# A minibinder for molybdenum cofactor cytidylyltransferase

The target, molybdenum cofactor cytidylyltransferase from Actinomycetota: MVEASGAYGGDVSAVVLAAGAARRFGGGKLLAEVGGRPLIHHALLNLADAPVGETIVVVGAGAEGIREACKAFEVRVVENPEWAAGQSTSVRAGILACGPEARAVVVLLGDQPFVGKEAIKKLIAAFEGGARVAVATYGGRRRNPVLFAREAWPLLVEELSGDEGARSVLRRHPGIVVEVPCDGVAEPTDVDTREDLENLGGMHQEGHQYKIKRKEEMP

The starting minibinder, 67 residues long: MRLPIRESLKELVRRGLLPPERGSIFSSEDIERQAQNLLILFAGYSPEEVKSPENIKIIMRVLEELR

Co-folded model of the target and the binder:
Amino acid sequence: MVEASGAYGGDVSAVVLAAGAARRFGGGKLLAEVGGRPLIHHALLNLADAPVGETIVVVGAGAEGIREACKAFEVRVVENPEWAAGQSTSVRAGILACGPEARAVVVLLGDQPFVGKEAIKKLIAAFEGGARVAVATYGGRRRNPVLFAREAWPLLVEELSGDEGARSVLRRHPGIVVEVPCDGVAEPTDVDTREDLENLGGMHQEGHQYKIKRKEEMP
Amino acid sequence: MRLPIRESLKELVRRGLLPPERGSIFSSEDIERQAQNLLILFAGYSPEEVKSPENIKIIMRVLEELR
Repeated sequence: MVEASGAYGGDVSAVVLAAGAARRFGGGKLLAEVGGRPLIHHALLNLADAPVGETIVVVGAGAEGIREACKAFEVRVVENPEWAAGQSTSVRAGILACGPEARAVVVLLGDQPFVGKEAIKKLIAAFEGGARVAVATYGGRRRNPVLFAREAWPLLVEELSGDEGARSVLRRHPGIVVEVPCDGVAEPTDVDTREDLENLGGMHQEGHQYKIKRKEEMP
Repeated sequence: MRLPIRESLKELVRRGLLPPERGSIFSSEDIERQAQNLLILFAGYSPEEVKSPENIKIIMRVLEELR
């Protein structure tokens, strides 16, 4: 029996993809402020209570600024020098940066501020039930996050290519993919334009004490 | 039968799975982790083995030699 309790959260790693140039936004997307904080902070705050043992942020375009923004969090920043060749290089870099003891990795996007611990818990439960790949769905459509058990990592390392991240690999290997409905527990909206960013301003509320403590810890 | 670490790392570089040290701008810690994971995934090593200080020394020496 594999448990997803806090005692076993240390063997699942989280990877946050933050390496892209954000061309549709005009650059600097993850550092643009929402509610007085960089967009990427919202994604990282949502991971603070997630049952993972480490969080790795993969950077590329604008790496120095994102690394600086991440200093407020207990995360490991990994620079992907091949980021321009496509998102799949960042997925691969994140997977290979995980601790040797990790049994699975959950991959998230830095520009999706409403994806947090509840979606991650559901993916981990599917992994503990035997899934080699667990993918979140919303309205029946596959989105992030996606969890990959370590036994699936050789497939990813050998087959990841291009701009689709893991999507093409999942399509080629449908027999190892378990879809996990995340309707109602996460919102997969990403930020692509400055209008999207403005629509998020100040509305992202966490009713958890964490927000109060974080405010006191970050004068 | 698995290959020794030196031969395994050479094979991983030859296959294009592990960048040679000279061609990589990953930090020493990051390239170490990449090598450890690739040895587990493709060369039959355990997490315990790749984490041992003796084997880490071998890994890093071989990566430097492959520059």

The site centres on target Leu96 and the loop from Cys98 to Glu101. It is flanked by a largely nonpolar helical patch (Trp153, Pro154, Val157) and by a strand and loop running from Arg76 to Glu82. The binder's second helix supplies most of the starting contacts.

All structures and binding outcomes here are computational estimates, and none has been measured. Each step makes substitutions in the parent, the best design so far.

## Step 1: I25W/D30F/F42N

The prediction for I25W/D30F/F42N is that binding is sharply down. The variant has no reliable placement on the target. In the parent, binder Asp30 pairs with target Arg76, and binder Phe42 covers target Pro154, Val157 and Glu158. Losing the charge or the ring could be responsible, as could the bulkier side chain near target Pro81. The parent stays.

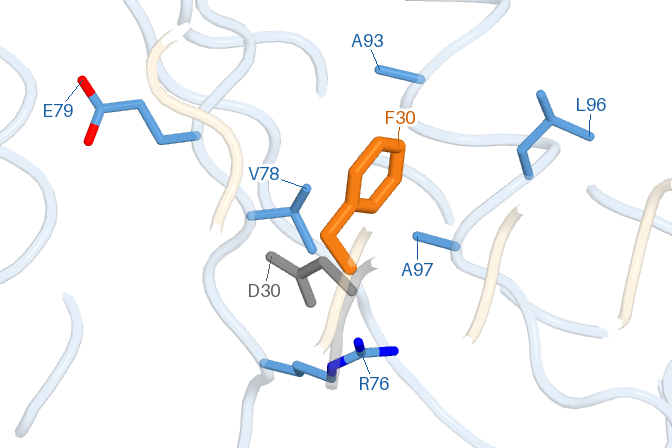
D30F overlaid on the parent's pose near target Arg76 and Val78, with the old side chain gray, the new one orange and target residues blue. Here and below, any dashes link polar atoms that lie close in one sampled model; the discussion ignores those that don't recur across predictions.

## Step 2: R15Y/I40W

Under R15Y/I40W, predicted binding is far worse, and no dependable complex emerges. Tyrosine cannot reproduce binder Arg15's salt bridge to target Glu158, and tryptophan may be too large where binder Ile40 meets target Pro100. Neither is kept.

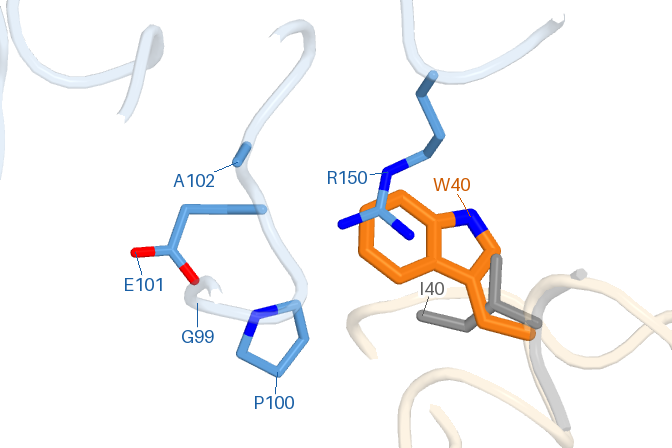
I40W overlaid on the parent's pose, near target Pro100 and Arg150.

## Step 3: P47V

P47V is predicted to improve binding. In the binder's third helix, proline touches target Pro100, whereas valine also reaches Glu101. Elsewhere, binder Ile25 gains contact with target Glu79. The branched side chain seems to cover the target loop more fully, and this variant becomes the parent.

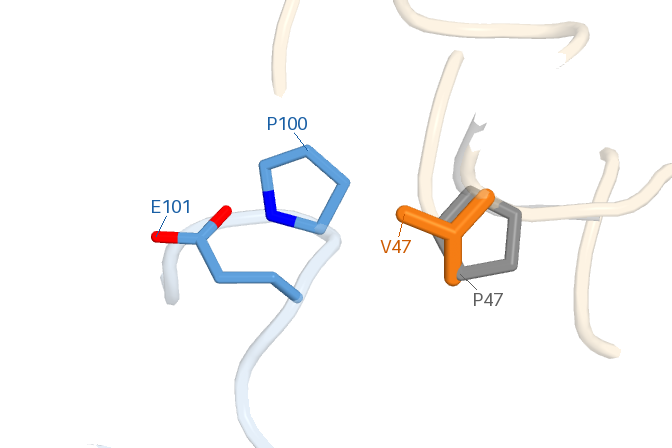
P47V beside target Pro100 and Glu101.

## Step 4: L41I

L41I probably impairs binding, according to the model. Leucine in the binder's second helix rests against target Trp153 and Pro154, but isoleucine keeps only Pro154. Branching nearer the backbone apparently costs the reach needed for the tryptophan ring, and leucine stays.

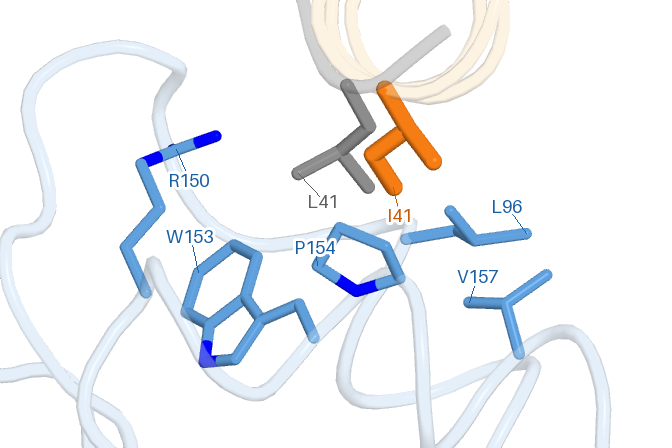
L41I facing target Trp153 and Pro154.

## Step 5: Q34M

Relative to the parent, Q34M makes the modelled interaction neither clearly stronger nor weaker. This second-helix position keeps its packing and backbone hydrogen bond with target Leu96, and methionine adds contact with Ala93. The extra contact brings no evident benefit, and glutamine is retained.

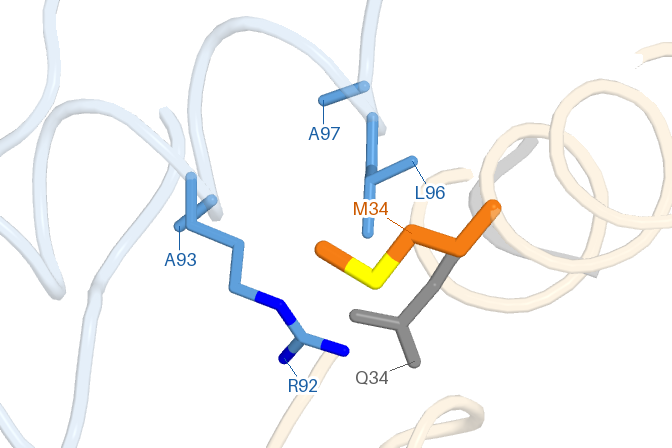
Q34M near target Ala93 and Leu96.

## Step 6: R15F/D30A/R33P

For R15F/D30A/R33P, the computed call is that binding is down. The three binder positions lose their salt bridges to target Glu158, Arg76 and Glu54, respectively. Binder Pro33 also gives up a hydrogen bond to the backbone of target Ala97 and may distort the second helix. These effects cannot be separated, and the parent stands.

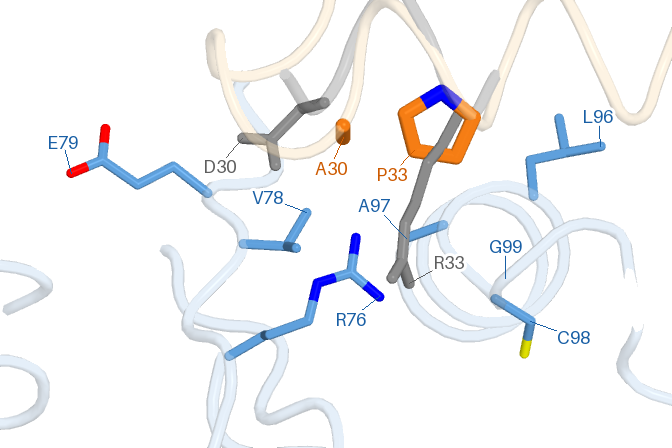
R33P and D30A near target Arg76, Val78 and Ala97.

## Step 7: Q36M/L38M

Under Q36M/L38M, binding is expected to be far worse. In the second helix, binder Met36 still meets target Pro100 and binder Met38 still meets target Leu96, so the contacts do not explain the drop. The pair is discarded.

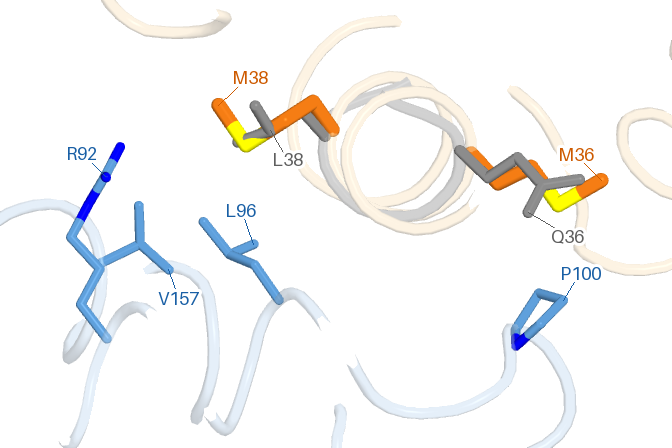
L38M and Q36M with target Leu96 and Pro100.

## Step 8: I25G/L41M

I25G/L41M improves predicted binding. Binder Met41 holds on to target Trp153 and Pro154 and extends to Val157. In the binder's loop, Gly25 loses contact with target Glu79 and only grazes Pro81, while binder Arg33 trades its salt bridge to target Glu54 and packing against Arg76 for contact with Pro100.

A long, flexible side chain plausibly suits the nonpolar patch, consistent with the result for isoleucine, although the glycine may contribute. Both substitutions enter the parent.

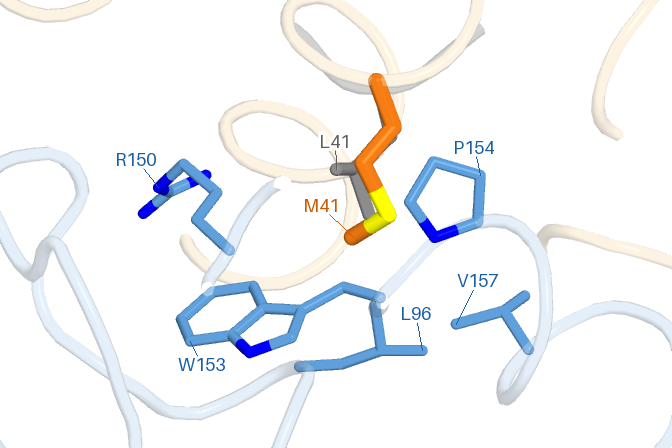
L41M against target Trp153, Pro154 and Val157.

## Step 9: Q36L/N37L

Q36L/N37L is predicted to impair binding severely. Binder Asn37, in the second helix, hydrogen-bonds to target Arg150 and to the backbone of Leu96 and Cys98. Leucine packs in the same place but cannot make those bonds, which may leave polar groups buried without partners. Binder Asp30 and Arg33 also lose their polar links to target Arg76 and Ala97. Binder position 36 hardly reaches target Pro100 in either form, so N37L is the likelier cause. The parent is unchanged.

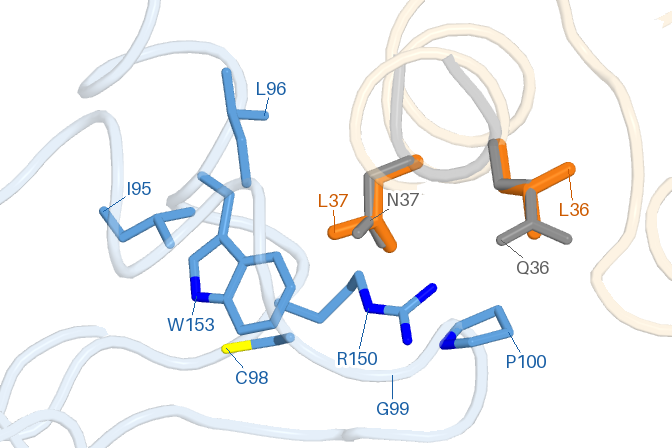
N37L and Q36L among target Leu96, Cys98, Pro100 and Arg150.

## Step 10: R33A/L38V

Compared with the parent, R33A/L38V makes the computed interaction weaker. Binder Arg33 lies along target residues Ala97 to Pro100, whereas alanine touches only Ala97 and loses the hydrogen bond there. Binder Val38 scarcely reaches target Leu96, and binder Leu17 loses its backbone hydrogen bond to target Arg92. The shorter side chains probably cover too little of the site, and neither is carried forward.

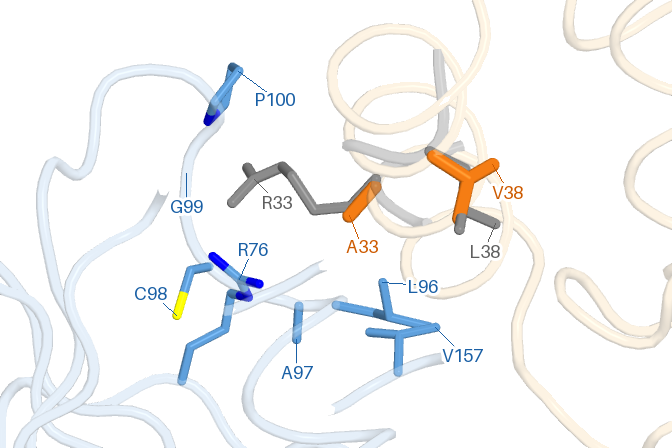
R33A and L38V near target Leu96, Ala97 and Pro100.

## Step 11: G25L/N37I

The call for G25L/N37I is that predicted binding is steeply down, with no credible bound arrangement. Isoleucine lacks the amide with which binder Asn37 engages the target backbone and Arg150. That is a likely cause, though renewed bulk at binder loop position 25 may also matter. The parent stays.

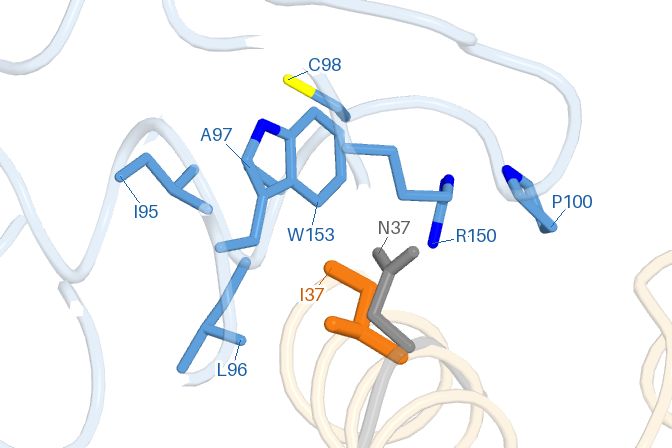
N37I overlaid on the parent's pose, near target Leu96, Cys98 and Arg150.

## Step 12: R33S/N37M/L38F

Under R33S/N37M/L38F, modelled binding is far worse, and the binder cannot be placed with confidence. Its second helix gives up the long arginine and the asparagine amide while gaining a ring where leucine met target Leu96. Lost hydrogen bonds and crowding are both plausible causes, and all three substitutions are dropped.

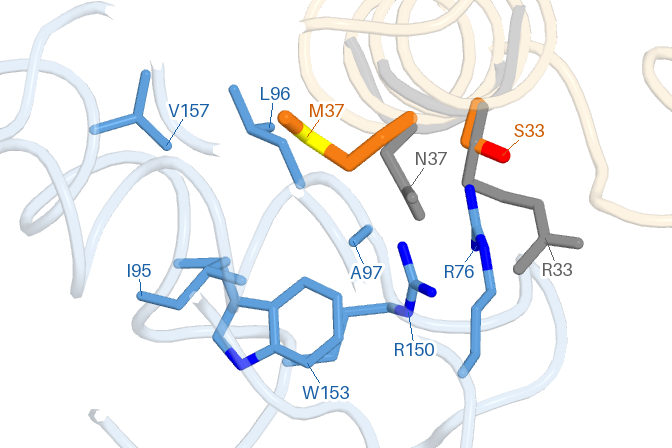
N37M and R33S overlaid on the parent's pose, near target Leu96, Ala97 and Arg150.

## Step 13: R2K/P19N/F26Y

R2K/P19N/F26Y is computed to improve binding. All three lie in binder loops, and positions 2 and 19 make no lasting target contact before or after. Binder Tyr26 keeps a ring against target Pro81 and adds hydrogen bonds to Asn80 and Glu82. A hydroxyl that finds partners on this polar edge is the simplest explanation, though F26Y is not tested alone. All three pass into the parent.

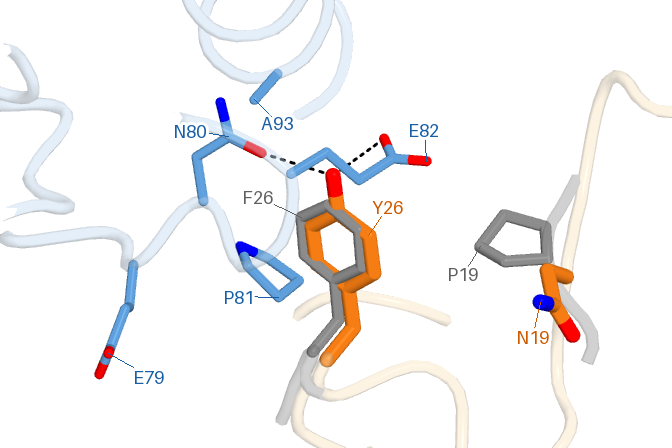
F26Y and P19N, shown with target Asn80, Pro81 and Glu82.

## Step 14: N37R/M41G/E48R

N37R/M41G/E48R probably impairs binding greatly, the prediction yielding no trustworthy complex. Arginine can donate hydrogen bonds, but it may be too long to replace binder Asn37 and could repel target Arg150. Glycine removes the side chain that covered target Trp153, Pro154 and Val157. Binder Glu48, in the third helix, has no stable target contact to lose. The parent stands.

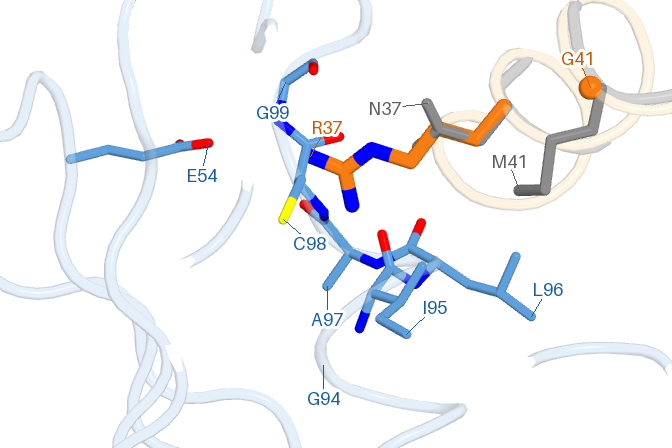
N37R and M41G overlaid on the parent's pose, with target Leu96, Ala97 and Cys98.

## Step 15: Q34R/Q36G/M41F

Relative to the parent, Q34R/Q36G/M41F makes the predicted interaction far weaker. Binder Arg34 still touches target Leu96, and binder Phe41 adds that residue to methionine's partners. However, binder positions 33, 36 and 40 all lose contact with target Pro100, and binder Tyr26 loses its hydrogen bond to target Asn80. The rigid ring may displace the second helix, or glycine may loosen it. None is kept.

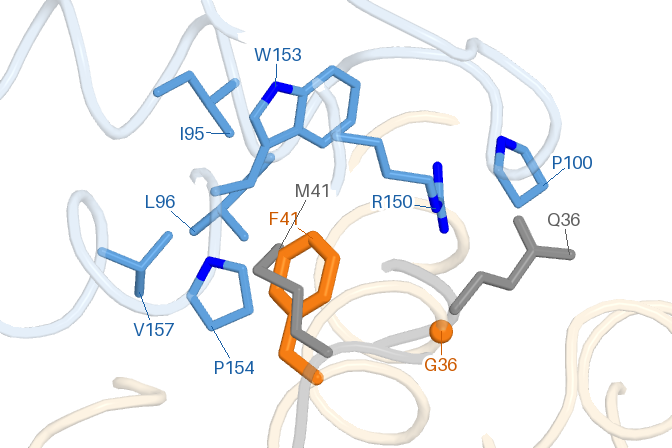
M41F and Q36G with target Leu96, Pro100 and Trp153.

## Step 16: Y26F/R33G/F42L

For Y26F/R33G/F42L, expected binding is sharply down, and the bound geometry is uncertain. The binder loses the hydroxyl facing target Asn80 and Glu82, the arginine lying along Ala97 to Pro100, and the ring over Pro154 and Val157. Any of these could contribute, and the parent is retained.

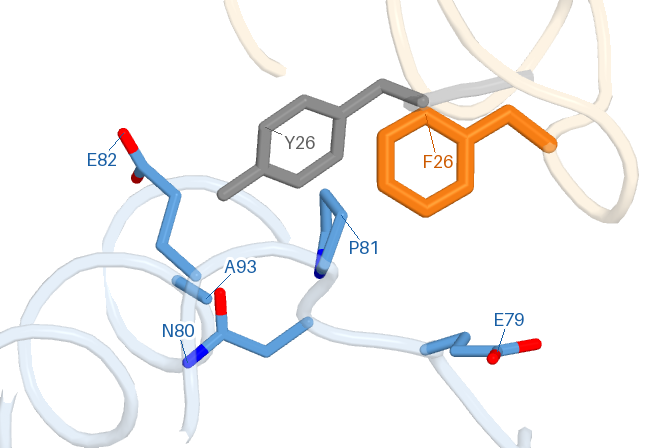
Y26F overlaid on the parent's pose, beside target Asn80, Pro81 and Glu82.

## The final design and what the target favors

The best design is the one from step 13. It carries R2K/P19N/I25G/F26Y/L41M/P47V, has a confidently modelled interface and is predicted to bind far better than the starting design.

Its sequence: MKLPIRESLKELVRRGLLNPERGSGYSSEDIERQAQNLLIMFAGYSVEEVKSPENIKIIMRVLEELR

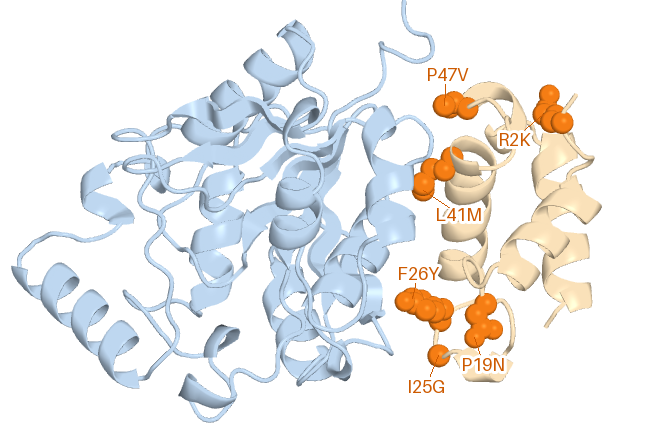
The final complex, with the target pale blue, the binder pale orange and the side chains that differ from the start as orange spheres.

The predictions favor a binder helix with a small polar anchor amid nonpolar packing. The anchor is Asn37, bonded to target Arg150 and the backbone of Leu96 and Cys98. Every variant that replaces it fares far worse, although each carries other substitutions. With the same caveat, the predictions favor keeping binder Arg33 along the target loop, binder Leu38 on target Leu96, and binder Arg15 opposite target Glu158.

The target patch of Trp153, Pro154 and Val157 appears best served by flexible methionine at binder position 41, next to aromatic Phe42. Around target Pro100, the favored binder residues are Gln36, Ile40 and Val47, the last being the only gain isolated by a single substitution. At the target's Asn80 to Glu82 edge, binder Tyr26 offers both a ring and a hydroxyl.

The predictions argue against nonpolar or long charged replacements for binder Asn37, shorter side chains at position 33, and branching near the backbone at position 41. Extra nonpolar contact is not reliably rewarded, particularly when it comes at the cost of hydrogen bonds.